Editing a minibinder against a flagellar hook capping protein

A tyrosine on a beta strand marks this site on the flagellar hook capping protein of Chryseobacterium, with valines, an isoleucine and several lysines nearby. The sequence shown may be a single domain, and the minibinder has 75 residues. All structures and effects on binding here are computed, and none is measured.

Target: MKIYLQEAGNALVVDASGNVMVSTTPLSRTAASSDATVQQLEDRIKNLENTVEELKQLLLNKGTSTSLTSSSDIAQLSQNVPNPTQNGTSIGYYLPHNAKSASIEVYNISGQLVRTLPLRDKGNGSINVSSSDLPSGTYVYKMTTDGKVTGAKKMVIRD

Starting binder: SNTIIVPVKDPNDPDDEAIALLSQNDDGTYLLFILDDDTTYGSDATLTKDGDTYTITATIKDDNGEYYDITITIR

Computed backbone of the complex, before any changes:
């Protein structure tokens, strides 16, 4: 199912309770996260972080002695530098060795796609984005790797 | 792909701007990102449809380590 959702004239807001809403009327956040539910989420995040760290340590301990067949490489998207930028900027990234396709898409604040930057090099890489033909303003860029969104960042182009 | 980008502000601190980005993976699952300055918050998101109303839910951890339940309703 495809969902093409854009709210012209309305904005999402994060209220004091952290709700993001599309409305001309305030919505009250009454979602009571029970202490147990919050703890469950924290435990799951901690377990994922621990698992990633354990896999990193295993790769470090074995990286000098045997060939690695693990696919635990994780795509990473870096903040563009400089940011804000007046001219050009560079977006750093890391692509897993087993990645088959990847791209960075740049959108303006209205949700319009303004750039598509195919990524081909595995490992650490960077791509230059010229800002001279883009109006000043706020942009977002996201990285998709093998059909999954693997990162997103905000980019500011100024005069 | 299917991407929604909406600017958001904290009503208690209007100088604290962020961007909500909802994107769909090729497998149909959703991700919600909150992009604030150089910081990105992200979570798996659930999309449900009831009639003409779409509801997006996610749980995101903020800078203070607090968890927030996010609900976006689109008609």
């Amino acid at each position: 199912m495809k969902i093409y959702l854009q709210e012209a004239g309305n904005a999402l807001v994060v209220d004091a309770s952290g709700n993001v809403m599309v409305s001309t009327t305030p919505l009250s956040r009454t979602a009571a996260s029970s202490d147990a539910t919050v703890q469950q989420l924290e435990d799951r995040i901690k377990n994922l972080e621990n698992t990633v760290e354990e896999l990193k340590q295993l790769l470090l301990n074995k990286g000098t002695s045997t060939s690695l067949t693990s696919s635990s490489d994780i795509a990473q998207l870096s903040q563009n530098v400089p940011n804000p930028t007046q001219n050009g900027t560079s977006i750093g990234y890391y692509l897993p060795h087993n990645a088959k396709s990847a791209s960075i898409e740049v959108y303006n604040i209205s949700g319009q796609l303004v750039r598509t930057l195919p990524l081909r090099d595995k490992g650490n890489g960077s791509i230059n984005v010229s800002s001279s033909d883009l109006p000043s303003g706020t942009y977002v860029y996201k990285m998709t790797t093998d059909g999954k969104v693997t990162g997103a960042k905000k980019m500011v182009i100024r005069d | 792909s299917n991407t929604i980008i909406v600017p958001v502000k904290d009503p208690n601190d209007p100088d604290d701007e962020a961007i909500a980005l909802l994107s769909q993976n090729d497998d149909g699952t959703y991700l919600l990102f909150i992009l604030d300055d150089d910081t990105t918050y992200g979570s798996d998101a659930t999309l449900t449809k009831d009639g003409d109303t779409y509801t997006i839910t996610a749980t995101i951890k903020d800078d203070n380590g607090e968890y927030y339940d996010i609900t976006i309703t689109i008609r």

The starting binder lays nonpolar side chains from its first three strands over target Ile109, Val140, Val149 and Ala152, while its polar groups meet target Lys142, Lys148 and Lys154. Each design edits the best design so far, initially this one, and is compared with it.

With p.Ile19Val/p.Phe33Tyr/p.Leu35Val, predicted binding is about the same. Both valines, on the binder's second and third strands, keep their predecessors' contacts, including target Val140, and Tyr33 adds a hydrogen bond to the backbone of target Gly151. The binder shifts and loses its salt bridge to target Lys148, so gains and losses may cancel. The edits are not kept.

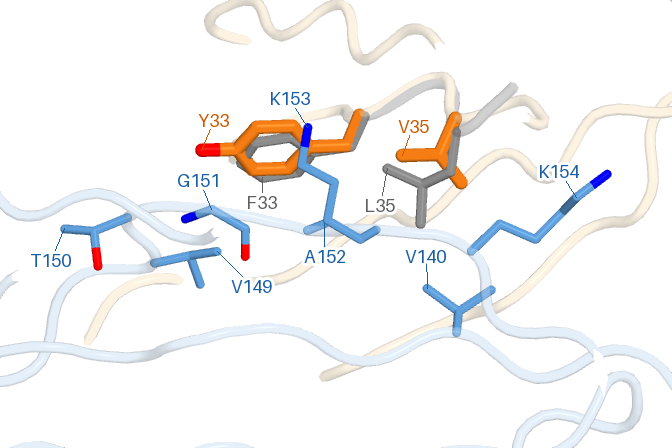
p.Phe33Tyr/p.Leu35Val near target Val140, Gly151 and Ala152, with old side chains gray, new ones orange and target residues blue. Here and below, any dashes link polar atoms that lie close in one sampled model; the text follows the consensus of the predictions, so the two can differ.

The design p.Gln24Asn/p.Leu35Lys/p.Tyr67Ile makes predicted binding much weaker, with no reliable placement of the binder. Of the replaced residues, only Leu35 has firm contacts, against target Val140, Ala152 and Lys153. Putting a positive charge on that nonpolar patch, beside a lysine, is the likeliest problem.

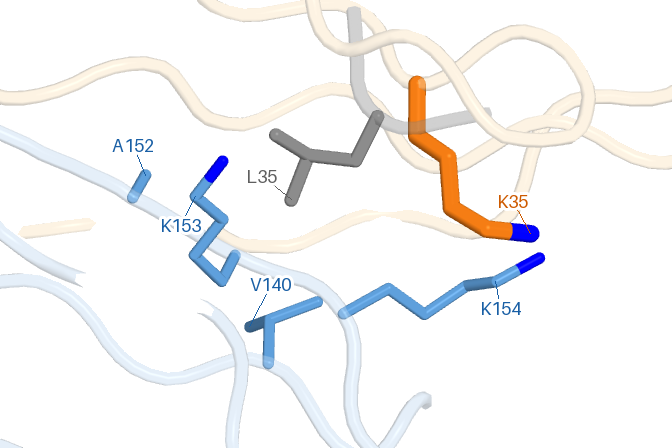
p.Leu35Lys beside target Val140, Ala152 and Lys153.

For p.Thr3Val/p.Ser23Lys/p.Asp37Leu, predicted binding is far weaker and the pose is uncertain. Binder Thr3 and Ser23 both hydrogen bond to target Lys142, and Asp37, in a loop, pairs with target Lys154. The edits remove these partners together and may set Lys23 against a like charge.

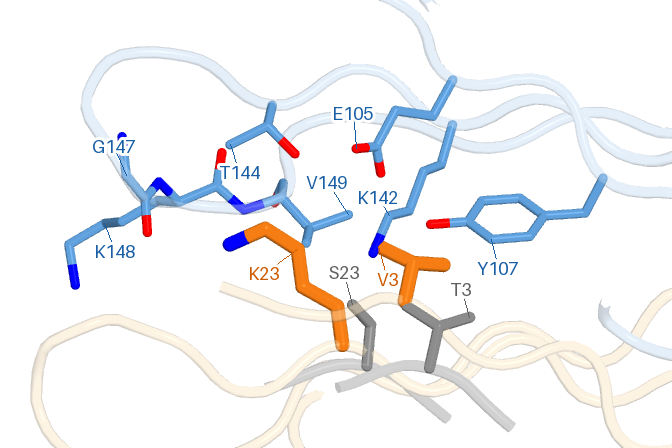
p.Thr3Val/p.Ser23Lys near target Tyr107, Lys142 and Val149.

Combining p.Leu35Tyr/p.Tyr54Asp/p.Thr73Glu leaves predicted binding much weaker, without a dependable complex. A tyrosine may be too bulky for the space Leu35 fills over target Val140. Binder positions 54 and 73 have no lasting contacts to lose, although new charges there could disturb the fold.

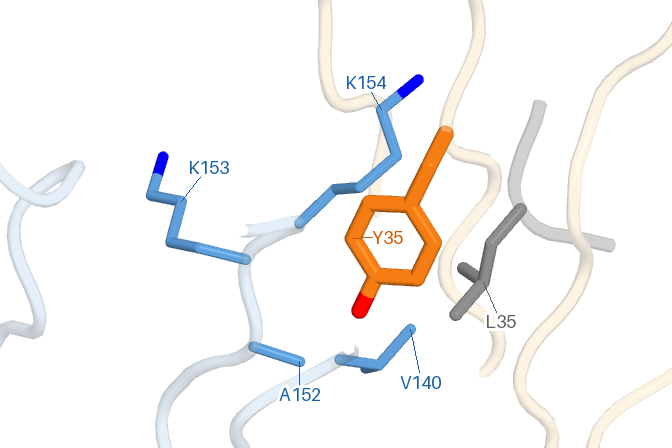
p.Leu35Tyr beside target Val140, Ala152 and Lys154.

Under p.Ile4Leu/p.Val8Lys/p.Thr40Ala, predicted binding is far weaker, and no trustworthy pose emerges. Val8, on the binder's first strand, rests against target Leu12 and Val14, unpromising neighbors for a charge. Alanine also lacks the hydroxyl with which binder Thr40 bonds to the backbone of target Ala152. Either could matter.

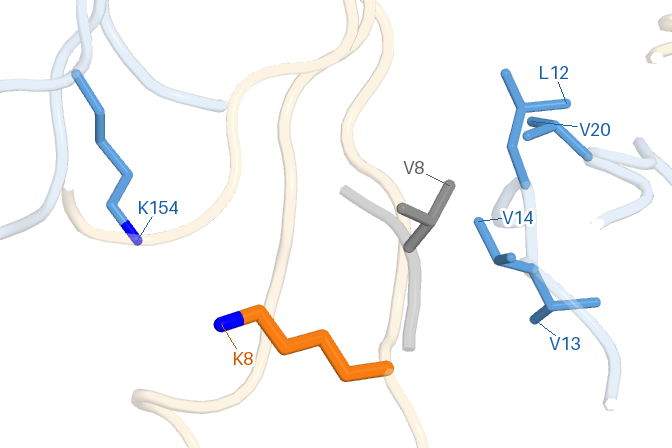
p.Val8Lys near target Leu12 and Val14.

The edits p.Ile5Arg/p.Asn12Gln/p.Leu35Lys give much weaker predicted binding and an unresolved pose. Binder Ile5 lies against target Tyr107, Ile109, Gly111 and Val140. Both it and Leu35 become charged, which probably spoils the nonpolar cover on either side of that valine.

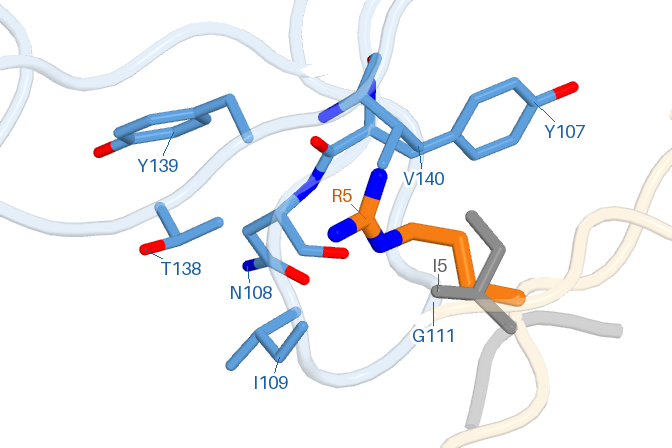
p.Ile5Arg near target Tyr107, Ile109 and Val140.

With p.Asn12Asp/p.Ile34Val/p.Tyr54Asn, predicted binding is essentially unchanged. None of these binder positions holds a steady contact before or after, though a shift takes binder Ile5 off target Val140. The starting binder remains the best design so far.

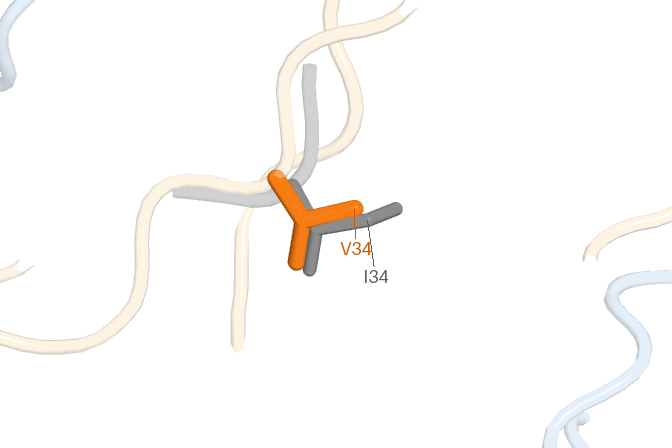
p.Ile34Val, with no target residue close enough to draw.

After p.Val8Glu/p.Asp10Met/p.Leu47Asp, predicted binding is much weaker and the binder has no convincing placement. A charge again replaces Val8 next to target Leu12 and Val14. Binder Leu47 makes no steady target contact, but aspartate suits a strand poorly and could unsettle the fold.

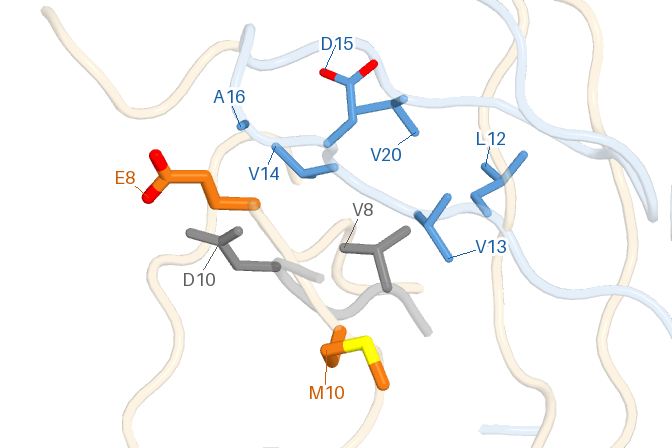
p.Val8Glu/p.Asp10Met near target Leu12, Val14 and Asp15.

The design p.Ile5Leu/p.Pro7Gly/p.Tyr68Glu has weaker predicted binding. The leucine keeps most of binder Ile5's contacts but misses target Tyr107, and glycine gives up Pro7's contact with target Ile109. Glu68 loses the tyrosine's faint touch on target Arg29. Thinner packing along the binder's first strand is a plausible cause.

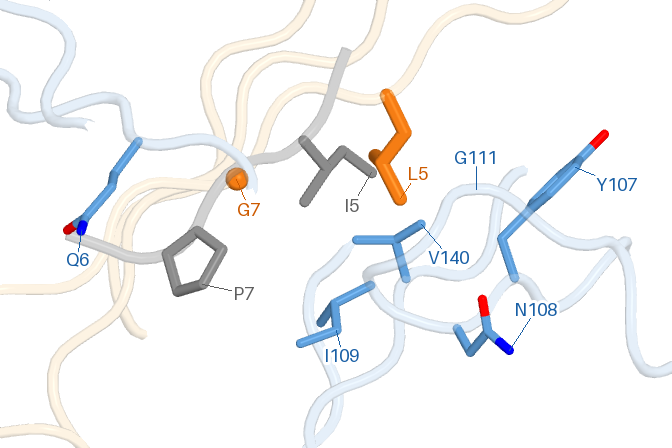
p.Ile5Leu/p.Pro7Gly near target Tyr107, Ile109 and Val140.

With p.Thr3Val/p.Asp13Glu/p.Thr73Ile, predicted binding is stronger. Binder Val3 trades the hydrogen bond to target Lys142 for contact with Gly111 and stays against Tyr107. Position 73, on the binder's seventh strand and previously unengaged, now pairs its backbone with target Ile3 and Tyr4 and leans on that tyrosine. Glu13 makes no steady contact. Isoleucine favors strands and may encourage the pairing, though no edit is isolated. This becomes the best design so far.

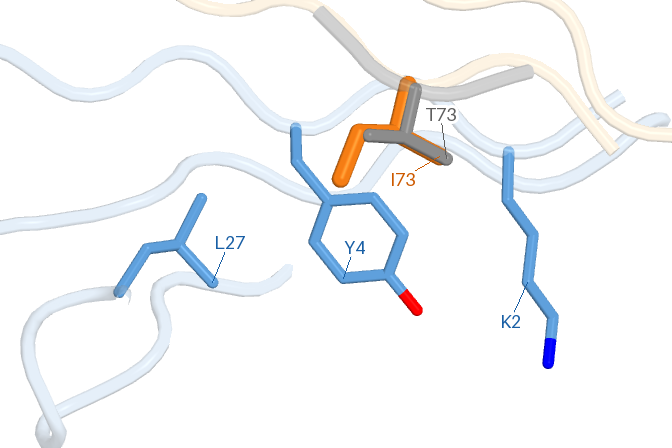
p.Thr73Ile near target Lys2, Tyr4 and Leu27.

On that new base, p.Ile5Val/p.Pro11Lys/p.Thr40Ser leaves predicted binding about level. Binder Val5 holds target Ile109 and Gly111 but loses Tyr107 and Val140, while Ser40 preserves the bond to the backbone of target Ala152. Binder position 11 moves from target Val22 to Ser23, and new contacts nearby may offset the losses. The edits are not carried forward.

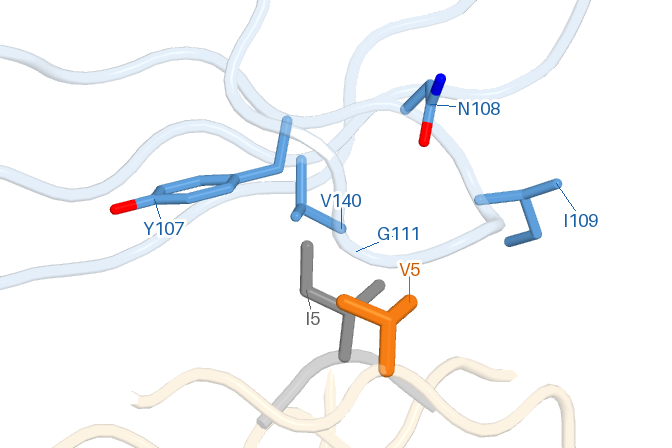
p.Ile5Val near target Tyr107, Ile109 and Val140.

For p.Ser1Asp/p.Val8Asp/p.Thr71Asp, predicted binding is weaker. Binder Thr71 pairs its backbone with target Leu5 and Gln6, and the aspartate loses this, consistent with its poor fit in strands. Binder position 8 also leaves target Leu12, and position 1 loses its slight contact with target Glu105 and Tyr107.

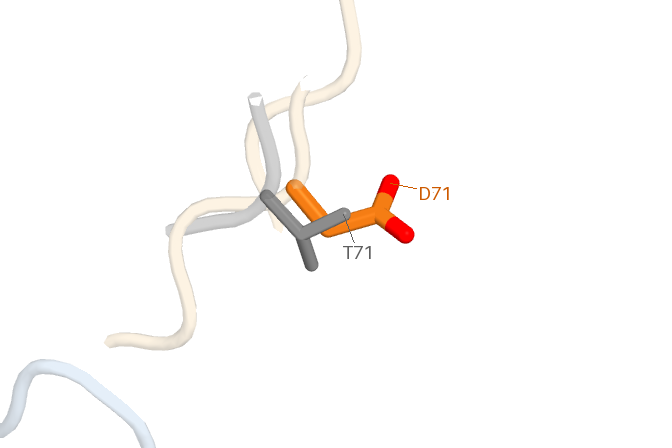
p.Thr71Asp, with no target residue near enough to draw.

The combination p.Val3Thr/p.Ile73Glu/p.Arg75Lys makes predicted binding weaker. Binder Thr3 regains its hydrogen bond to target Lys142, but positions 73 and 75 lose their backbone pairing with target Lys2, Ile3 and Tyr4. This suggests that the pairing is worth more than the restored bond.

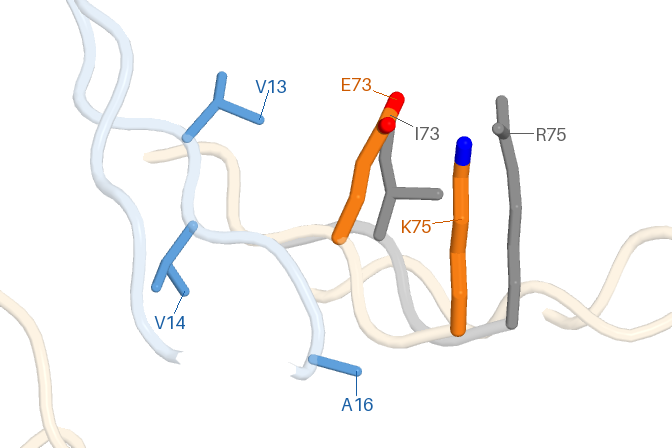
p.Ile73Glu/p.Arg75Lys near target Val13, Val14 and Ala16.

With p.Val3Asp/p.Asp26Glu/p.Leu31Ile, predicted binding barely changes. Binder Asp3 exchanges packing on target Tyr107 and Gly111 for a salt bridge to Lys142. Glu26 keeps the backbone bond to target Gly147 and Ile31 stays against target Val149, while binder Asp27 loses its bridge to target Lys148. Position 3 seems to accept either chemistry, and the best design so far stands.

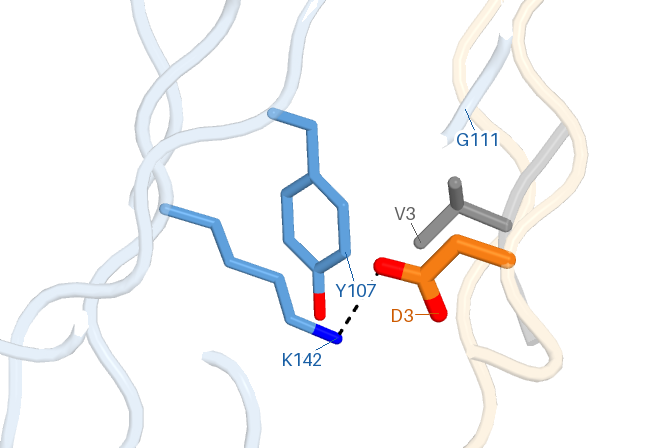
p.Val3Asp near target Tyr107, Gly111 and Lys142.

The edits p.Val8Ile/p.Ile19Val/p.Ser23Ala yield stronger predicted binding. On the binder's second strand, Ala23 replaces a hydrogen bond to target Lys142 with packing against that lysine and Val149. Binder Val19 retains target Ile109, Val140 and Lys154, while Ile8 loses target Leu12. A small nonpolar group may suit the lysine's hydrocarbon stem, but the credit cannot be assigned to one edit. This is now the best design so far.

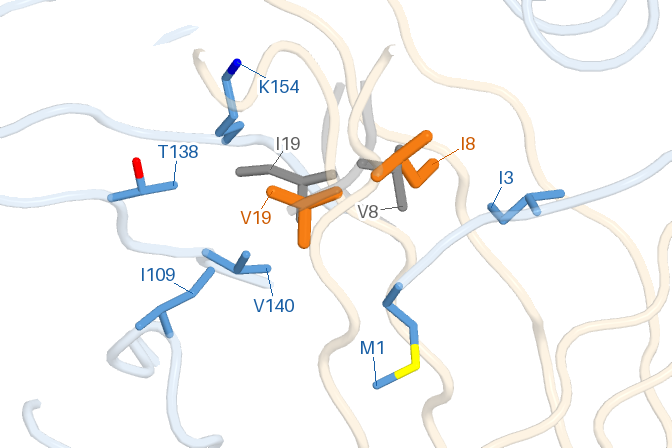
p.Val8Ile/p.Ile19Val with target Met1, Ile109, Val140 and Lys154.

Following p.Leu35Ser/p.Asp50Trp/p.Asp69Thr, predicted binding is weaker. Binder Ser35 bonds to the backbone of target Lys154 but abandons the leucine's packing on Val140, Ala152 and Lys153, probably a poor exchange. Binder position 69 also loses its backbone pairing with target Gln6, and Trp50 finds no steady partner.

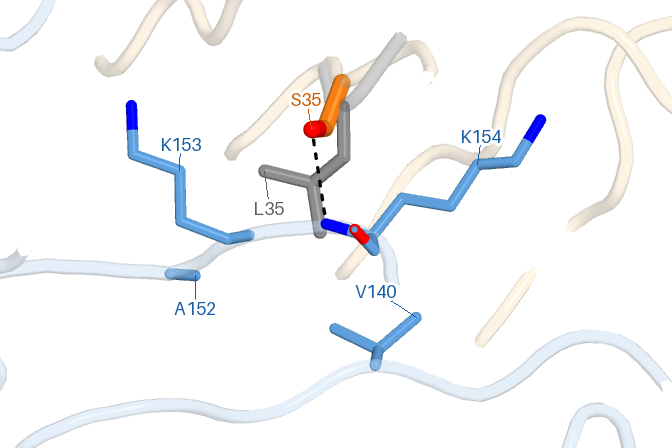
p.Leu35Ser near target Val140, Ala152 and Lys154.

With p.Ile8Val/p.Asn25Arg/p.Asp69Asn, predicted binding is far weaker. Binder Asn25 lies against target Lys148 and bonds to the backbone of Val149. Arginine does neither, perhaps repelled by the lysine, and neighboring binder Asp26 leaves target Gly147. Binder position 69 loses target Gln6, and Val8's new contacts with target Met1 and Leu12 do not appear to compensate.

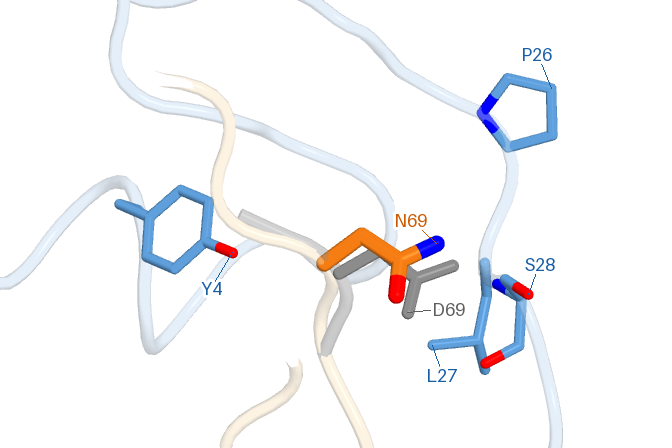
p.Asp69Asn near target Tyr4, Pro26 and Leu27.

The best design overall carries p.Thr3Val/p.Val8Ile/p.Asp13Glu/p.Ile19Val/p.Ser23Ala/p.Thr73Ile. Its predicted binding is much stronger than the starting binder's, and its interface is modelled with confidence.

Final binder: SNVIIVPIKDPNEPDDEAVALLAQNDDGTYLLFILDDDTTYGSDATLTKDGDTYTITATIKDDNGEYYDITIIIR

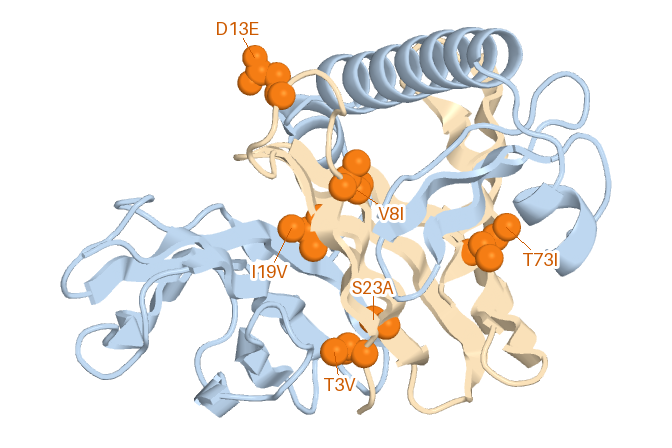
The final complex, with the target pale blue, the binder pale orange and side chains that differ from the start as orange spheres.

The predictions favor nonpolar cover over target Ile109, Val140, Val149 and Ala152, supplied by binder positions 5, 7, 19, 21, 31, 33 and 35. Medium aliphatic side chains suit 5, 19 and 35, with proline at 7 and an aromatic ring at 33. Near target Lys142, alanine fits at binder position 23, and valine or aspartate at 3. At the rim, the favored design retains Asn25 and Thr40 for hydrogen bonds to the target backbone, and Asp27 and Asp37 opposite target Lys148 and Lys154.

The models also favor pairing binder residues 69 to 75 with the target's N-terminal segment, keeping Asp69, Thr71 and Ile73, although the exact register varies between designs. Since edits always come in groups, the cautions are inferences: avoid positive charge at binder positions 5, 23, 25 and 35, tyrosine or serine at 35, any charge at 8, and acidic side chains at 71 and 73.